# Fitting an antibody to a nitrogen starvation response protein

The surface this antibody Fv covers is made mostly of strands, with adjoining loops, and mixes acidic residues and arginines with a few nonpolar side chains. It belongs to an MSMEG_0570 family nitrogen starvation response protein from Rhodospirillales. All structures and binding effects here are inferred by computation, not observed.

Target sequence: MPEMWFDISWPDGREERCYSPSLIVRERLTEDTAYALPAFMARAEEALREASARVQAKYGFPCSRALGQIERLQASAKSFDHQPGALVRVRQFLDKG

Starting binder: VH: EVQLVESGGGLIQPGGSLRLSCAASGFTFEKYRMSWVRQAPGKGLEWVSVIFFSDRTRYADSVKGRFTISRDNSKNTLYLQMSSLRAEDTAVYYCARSNVTYIAYWGQGTMVTVSS VL: DIQMTQSPFTLSASVGDRVTITCRASQSINSLLNWYQQKPGKAPKLLIYAASYLESGVPSRFSGSESGTDFTLTISSLQPEDFATYYCQQDDNSRWTFGQGTKVEIK

Folding the sequences together gives this model.
């Protein structure tokens, strides 16, 4: 299955390279697009859970890297729960990590 | 506290080269994109360049091919290597760090004068 | 690509006046337009972010609004410390475009 990476900026400007085992992320997020923090999290988690489901359908078990990525995103997002207008920007999609 | 301190400005002749430095402290430097902005005397602000945490770069058309932005994460230092300098490059050069929305931190600026 | 046309270039006003400064984008942009104040010899200072959000510590006489591609900074009652140059700034994936600036001068 083709994998991908996507770079994001958290509300304070900290950057992170995120992993997906599936190209589904290209269908759920848009490059160079700012999202409200809750909207970004909903889209990213949905995409990564679908990516894990595609791995499970092919190999018989969930993708631990995709689920680990969800957990890292959730942990980082907690730092911004109380910030009005908090935005996450999707910077770019990448074929290599 | 976040601090950005520029240095390396000075007087240089047209066609010359100069390297600006920006010493950063108070944050995890390698995780943030860093930018240069300049302002000619009595003129407005002009974006110059950005370097992302991945070392991907973008340049204003006016400096592309002549300026190179780089960083040394072990020294928490941002650089701007300027070459083929022209009179219109005369400006105060600011180092900047932005959050997702706006430019959150500016240095004090360093003056570059390109004159015969 | 995206051009920011700021007007006026210079504005003469008295203390207590209502001041309005406009930036127009050459095409539709999201609300990532910021306003900065700059005094001589100083780095710019953020006033308004994302078109209409007031930065912490900035007086409430400053406000921002947007209508289509027009963005407006308003100072409801000009104070002596507000004589400065104002810039709008748009962010296109870390390529920044500034307006030309508006110098607010004492009449």
């Amino acid at each position: 299955m083709p994998e991908m990476w996507f770079d994001i900026s958290w509300p304070d400007g900290r950057e992170e390279r995120c992993y997906s085992p599936s190209l589904i992320v290209r269908e759920r997020l848009t490059e160079d697009t700012a999202y409200a923090l809750p909207a970004f999290m909903a889209r990213a988690e949905e995409a990564l859970r679908e990516a894990s489901a595609r791995v499970q359908a092919k190999y018989g078990f969930p993708c631990s890297r995709a689920l680990g990525q969800i957990e890292r995103l959730q942990a980082s997002a907690k730092s911004f729960d109380h910030q009005p207008g908090a935005l996450v920007r999707v910077r770019q999609f990448l074929d290599k990590g | 506290e976040v601090q950005l301190v520029e240095s390396g400005g000075g007087l240089i002749q047209p066609g010359g080269s100069l390297r600006l430095s920006c010493a950063a402290s108070g944050f995890t430097f390698e995780k943030y994109r860093m930018s240069w902005v300049r302002q000619a005397p009595g003129k407005g602000l002009e974006w110059v360049s950005v370097i992302f945490f991945s070392d991907r770069t973008r340049y204003a058309d006016s400096v592309k091919g002549r300026f190179t932005i780089s960083r040394d994460n072990s020294k928490n230092t941002l650089y701007l290597q300027m070459s083929s300098l022209r009179a219109e490059d005369t400006a105060v050069y600011y180092c900047a760090r932005s959050n997702v929305t706006y430019i959150a931190y500016w240095g004090q600026g360093t003056m570059v004068t390109v004159s015969s | 690509d995206i051009q920011m046309t700021q007007s006026p270039f210079t504005l003469s006003a008295s203390v207590g006046d209502r001041v309005t400064i406009t930036c127009r984008a050459s095409q539709s942009i999201n609300s990532l337009l910021n306003w900065y104040q700059q005094k001589p010899g100083k780095a710019p200072k953020l006033l308004i972010y994302a078109a209409s959000y007031l930065e912490s510590g900035v007086p409430s006489r400053f406000s921002g609004s947007e209508s289509g591609t027009d963005f407006t900074l308003t100072i409801s009652s000009l104070q002596p410390e507000d004589f400065a140059t104002y810039y709008c700034q748009q962010d296109d994936n870390s390529r920044w475009t500034f307006g030309q600036g508006t110098k607010v001068e004492i009449k």

Numbering is sequential along each chain. Binder residues are marked heavy or light, and unmarked residues are the target's. Each step is made on, and compared with, the baseline: the best design so far.

## The heavy loops along the target's strands

Step 1. Heavy N99, in CDR-H3, rests against D12. Does heavy N99I make a better or a worse binder?

Prediction: A far worse binder. No reliable bound arrangement emerges, so contacts cannot explain the loss. A bulky nonpolar group may fit poorly beside this acidic loop.

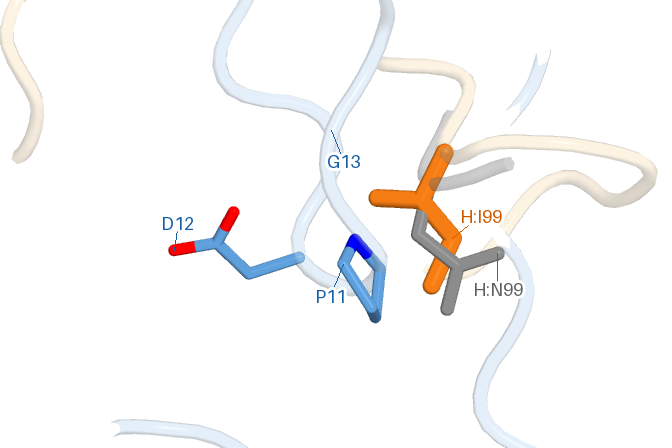
Heavy N99I near P11, D12 and G13, with the old side chain gray, the new one orange and target residues blue. Each close-up shows one of several predicted models, with close polar atoms joined by dashes; some don't hold up in repeat predictions, and the text doesn't count them.

Step 2. Heavy F53, in CDR-H2, lies against D7, E15, E16 and R17, and its backbone hydrogen-bonds to E15. Does heavy F53H strengthen predicted binding?

Prediction: No, binding gets much weaker. Histidine keeps the backbone bond but packs only against E15, suggesting that a smaller, polar ring covers this patch poorly.

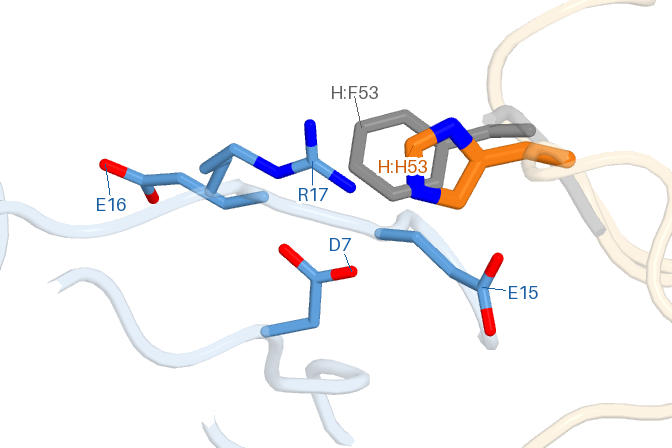
Heavy F53H beside D7, E15, E16 and R17.

Step 3. Heavy R33, in CDR-H1, presses against R91, bringing two positive charges together. How does heavy R33W affect the bound state?

Prediction: It is greatly destabilised. The complex cannot be modelled with confidence, so the cause is uncertain, though tryptophan may be too large here.

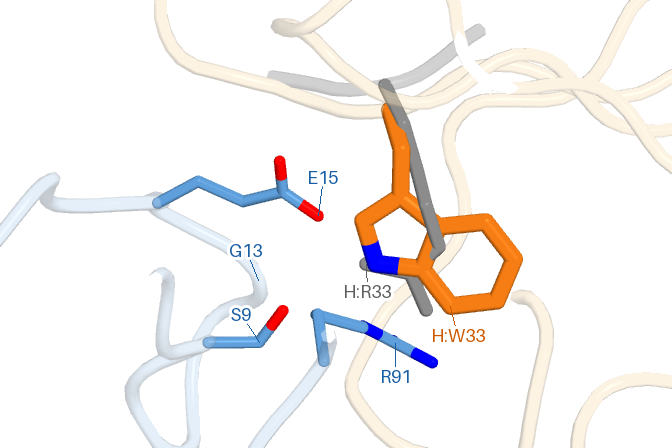
Heavy R33W with S9, G13, E15 and R91.

Step 4. Heavy F53Y adds a hydroxyl to the ring covering D7 and E15 through R17. True or false: this weakens predicted binding.

Prediction: True, by a wide margin. Tyrosine hydrogen-bonds to the R17 backbone but stops packing against E16 and R17. The new bond apparently cannot repay that loss.

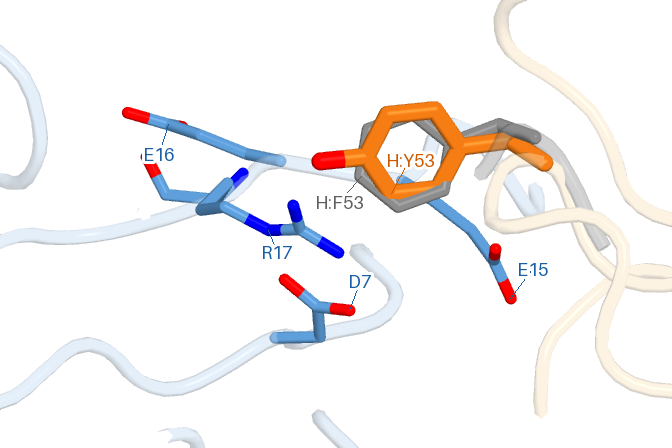
Heavy F53Y beside D7, E15, E16 and R17.

## Around target R89 and R91

Step 5. Light D92, in CDR-L3, has no lasting contact with the target. Is the binder better or worse with light D92L?

Prediction: Better, and this becomes the baseline. The leucine backbone hydrogen-bonds to R89, heavy V100 gains packing against V88 and R89, and light L32 meets A34. Light N93 lets go of D32 and R91. The benefit seems to come from the wider interface resettling, since the leucine side chain itself shows no steady packing on the target.

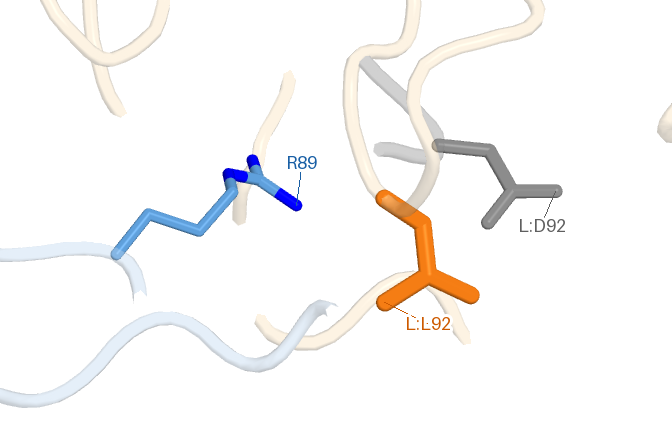
Light D92L near R89, with the old binder laid onto the new pose.

Step 6. Heavy R33 still sits against the like-charged R91. Does heavy R33Y strengthen modelled binding?

Prediction: No, binding gets weaker. Tyrosine touches S9, E15 and R91 and hydrogen-bonds to R91. Heavy F52 reaches E15 and heavy S54 bonds to Q92, but heavy V100 loses V88. Despite the added contacts, a ring here may disturb how the neighbouring loop sits.

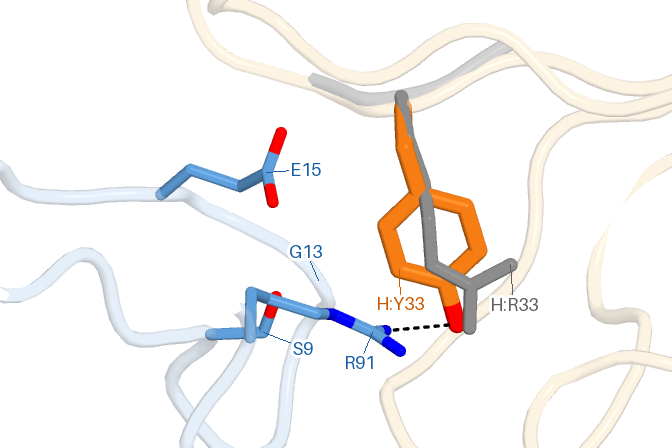
Heavy R33Y with S9, G13, E15 and R91.

Step 7. Heavy S54 grazes D7, R17 and Q92, while light S94 hydrogen-bonds to R91. What does heavy S54T/light S94D do to the bound state?

Prediction: It is strongly destabilised. Threonine stays just as peripheral, and heavy V100 loses contact with S9. Aspartate forms a salt bridge with R91 but also approaches the negative D32. That repulsion may contribute, although neither change is tested alone.

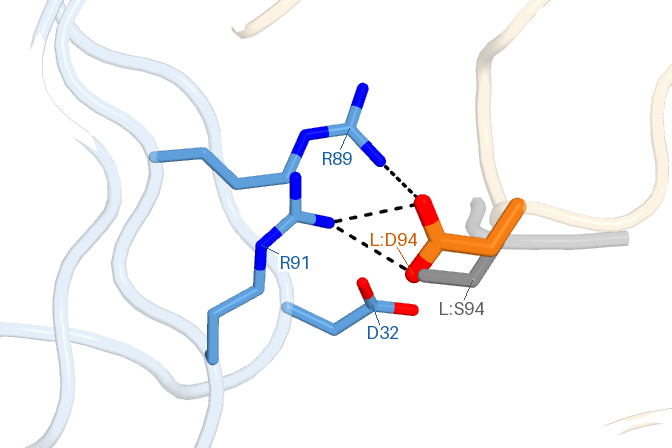
Light S94D among D32, R89 and R91.

## The heavy chain's contact surface

Step 8. Heavy F53 covers D7 and E15 through R17, and heavy N99 touches D12. True or false: heavy F53M/N99A gives a weaker predicted binder.

Prediction: False, it gives a stronger one, and both changes join the baseline. Methionine gives up D7 but keeps the backbone bond and the packing on E15 through R17, while alanine still touches D12. A flexible nonpolar chain and a smaller residue by the loop may each help, but their shares cannot be separated.

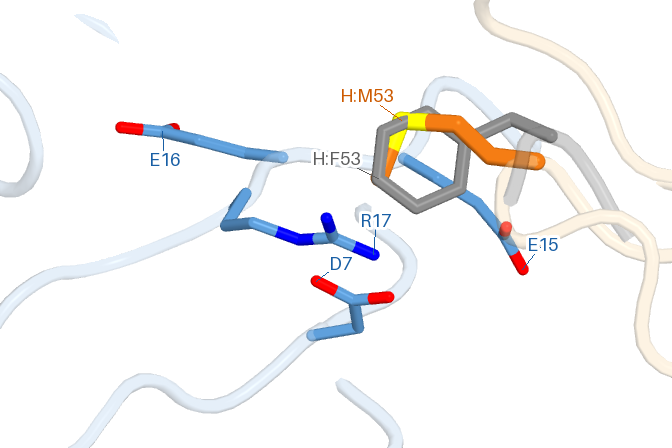
Heavy F53M beside D7, E15, E16 and R17.

Step 9. Heavy S54 now skims D7, E15, R17 and Q92. Does heavy S54L make the binder better or worse?

Prediction: Worse. Leucine only brushes R17, so it probably finds no nonpolar pocket on this polar edge.

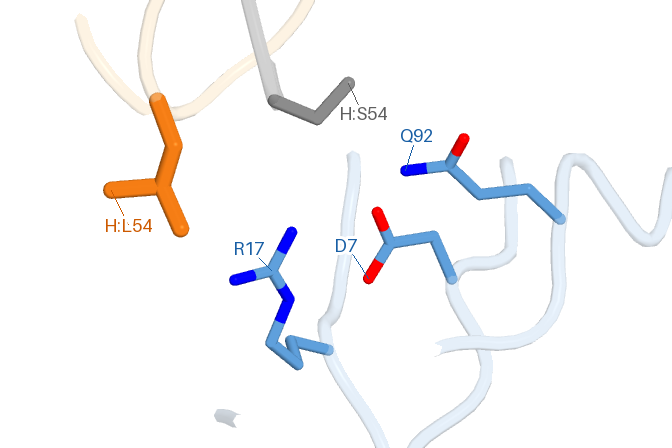
Heavy S54L near D7, R17 and Q92.

Step 10. Heavy V100 nestles against S9, P11, L87, V88 and R89, and its backbone bonds to P11 and R91. Is heavy V100A expected to strengthen binding?

Prediction: No, binding stays about the same, and valine is retained. Alanine keeps both bonds and the packing on S9 and P11. Heavy T101 takes over the L87 contact, perhaps offsetting the shorter reach.

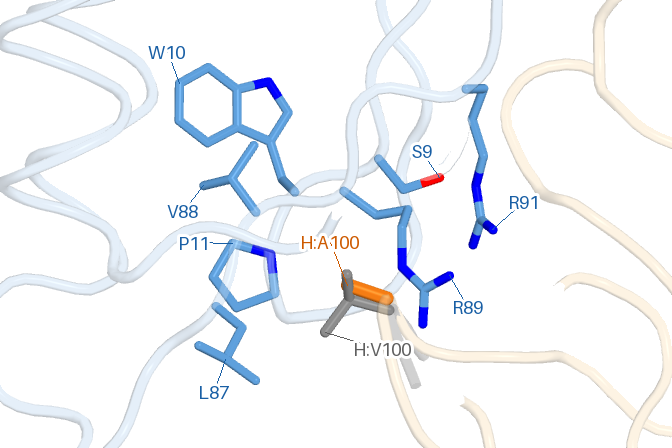
Heavy V100A with S9 through P11, L87 through R89, and R91.

Step 11. Heavy R33G removes the positive side chain lying against R91. How does the bound state respond?

Prediction: It is stabilised, and the change is carried forward. The glycine backbone bonds to E15, the heavy A99 backbone bonds to R91, and light Y49 meets G85. Hydrogen bonds from heavy R56 to Q92 and light S94 to R91 disappear. Tryptophan and tyrosine also remove the charge yet fare badly, so freeing space probably matters alongside relieving repulsion.

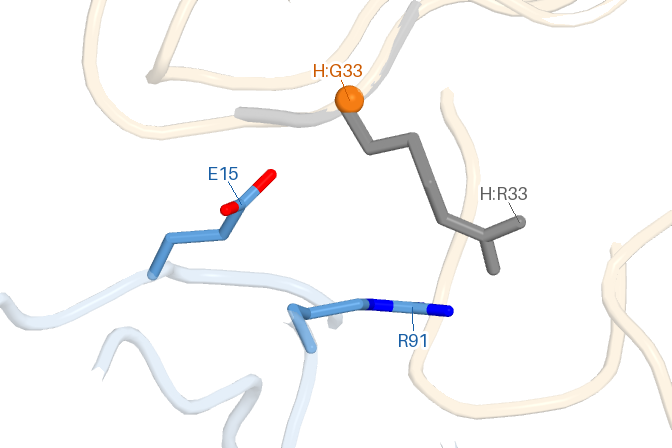
Heavy R33G near E15 and R91.

## The CDR3 loops

Step 12. Light N93 makes only glancing contact with D32 and R89. Does light N93T yield a better or a worse binder?

Prediction: Neither; it stays comparable, and the baseline stands. Threonine just grazes R89. The heavy A99 bond to R91 and the light Y49 contact with G85 drop away, suggesting that neither is essential.

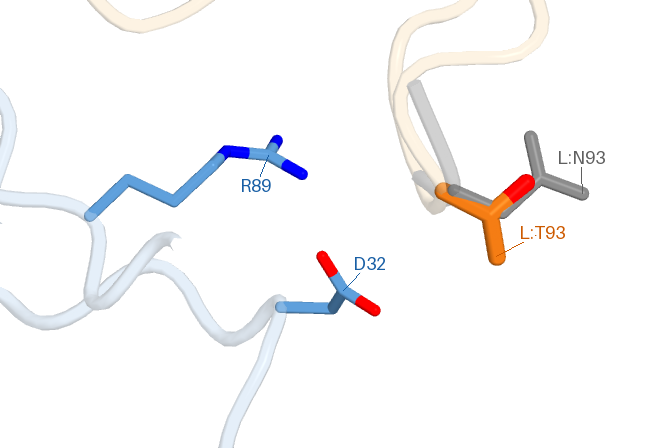
Light N93T near D32 and R89.

Step 13. Heavy A99 touches D12, heavy V100 holds P11 and L87 through R89, and both backbones bond to R91. Does heavy A99T/V100A strengthen computed binding?

Prediction: No, binding is little altered, and the pair is not kept. Threonine preserves the contacts of heavy A99. The new alanine packs against S9 and V88 and bonds through its backbone to R89. Heavy T101 reaches L87 and light S94 bonds to R91, possibly compensating for the lost hold on P11.

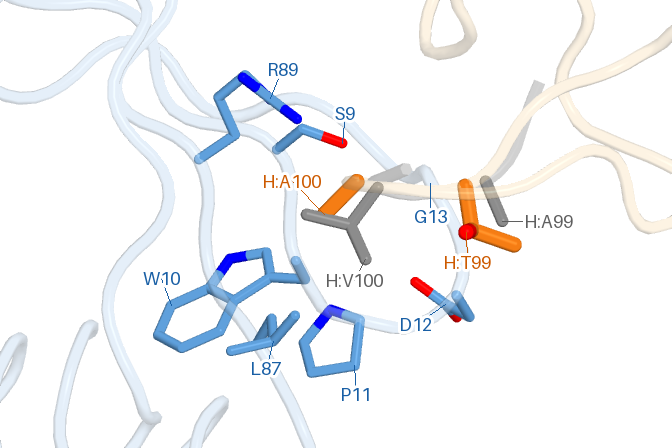
Heavy A99T/V100A with S9 through G13, L87 and R89.

## The interface rim and CDR-H3

Step 14. Heavy K31 shares a backbone-to-backbone hydrogen bond with E15. What is the impact of heavy K31N on the bound state?

Prediction: It is essentially unaltered, so lysine stays. Asparagine makes the same bond, which needs no particular side chain.

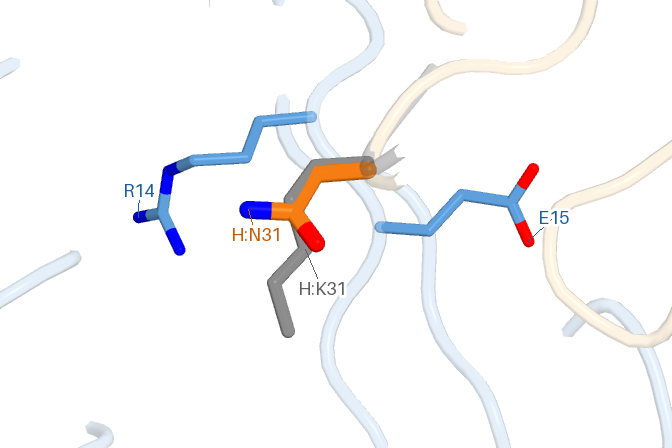
Heavy K31N beside R14 and E15.

Step 15. Heavy R58 forms a salt bridge with D32. True or false: heavy R58S weakens predicted binding.

Prediction: False; binding barely shifts, and the baseline holds. Serine makes no lasting contact, and light Y49 leaves G85. The bridge may gain little over leaving both charges in water.

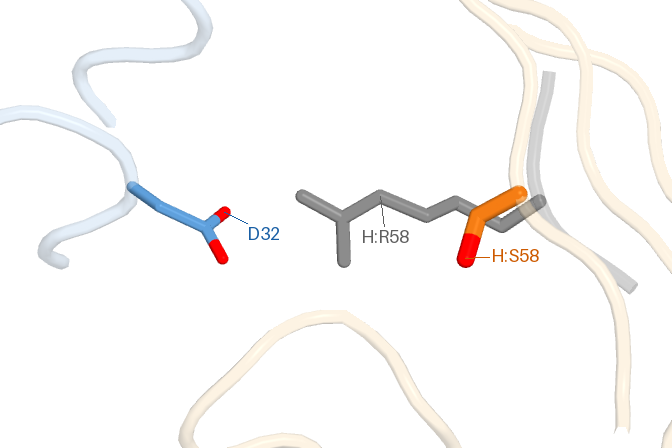
Heavy R58S near D32.

Step 16. Heavy K31Y puts a ring on the residue whose backbone pairs with E15. Is the binder better or worse?

Prediction: Neither, and the change is set aside. Tyrosine keeps the bond and leans on R14, while light Y49 loses G85. These differences may be minor or may cancel.

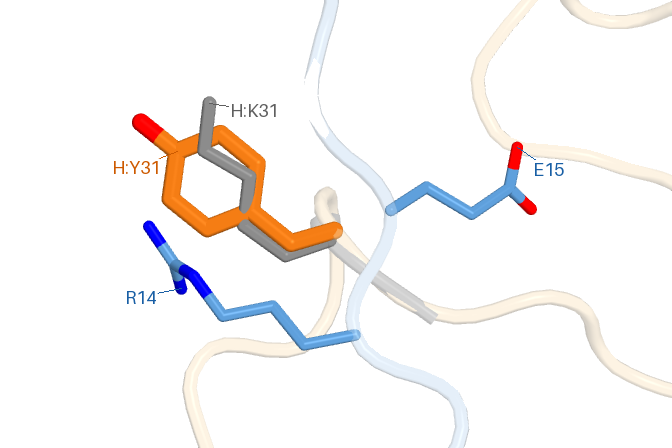
Heavy K31Y beside R14 and E15.

Step 17. Heavy K31 pairs with E15, while heavy V100 engages P11, L87 through R89, and R91. Does heavy K31N/V100A strengthen modelled binding?

Prediction: No, it stays about level, and the baseline remains. The backbone bonds to E15 and P11 survive. Alanine packs against S9 and P11 and bonds to R89 in place of R91, while heavy T101 covers L87. The preserved backbone pairing may explain the tolerance.

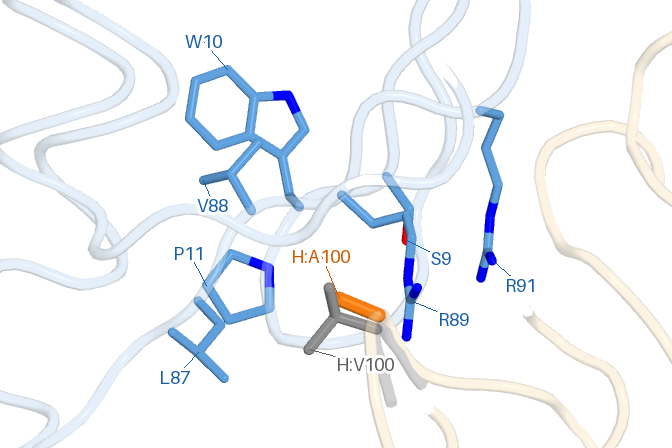
Heavy V100A with S9 through P11, L87 through R89, and R91.

## The whole interface

The best design carries heavy R33G/F53M/N99A and light D92L. It is predicted to be far better than the start, with a confidently modelled interface.

Final binder: VH: EVQLVESGGGLIQPGGSLRLSCAASGFTFEKYGMSWVRQAPGKGLEWVSVIFMSDRTRYADSVKGRFTISRDNSKNTLYLQMSSLRAEDTAVYYCARSAVTYIAYWGQGTMVTVSS VL: DIQMTQSPFTLSASVGDRVTITCRASQSINSLLNWYQQKPGKAPKLLIYAASYLESGVPSRFSGSESGTDFTLTISSLQPEDFATYYCQQDLNSRWTFGQGTKVEIK

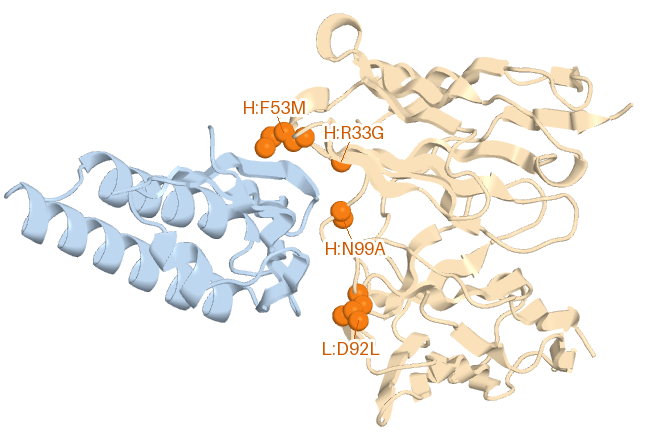
The final complex, with the target pale blue, the binder pale orange and side chains that differ from the start as orange spheres.

What does this target want from a binder? The predictions favor close backbone contact: heavy positions 31, 33 and 53 bond to E15, heavy 100 to P11 and R91, and light 91 and 92 to R89. They favor glycine at heavy 33, leucine over aspartate at light 92, and a nonpolar side chain spanning E15 through R17 at heavy 53, with methionine there paired with a small residue at heavy 99. Heavy 31, 58 and 100 and light 93 tolerate the replacements tried.

They argue against arginine or large rings at heavy 33, polar rings at heavy 53, leucine at heavy 54 and isoleucine at heavy 99. Less certainly, they also discourage an acid at light 94, where reaching R91 means approaching D32.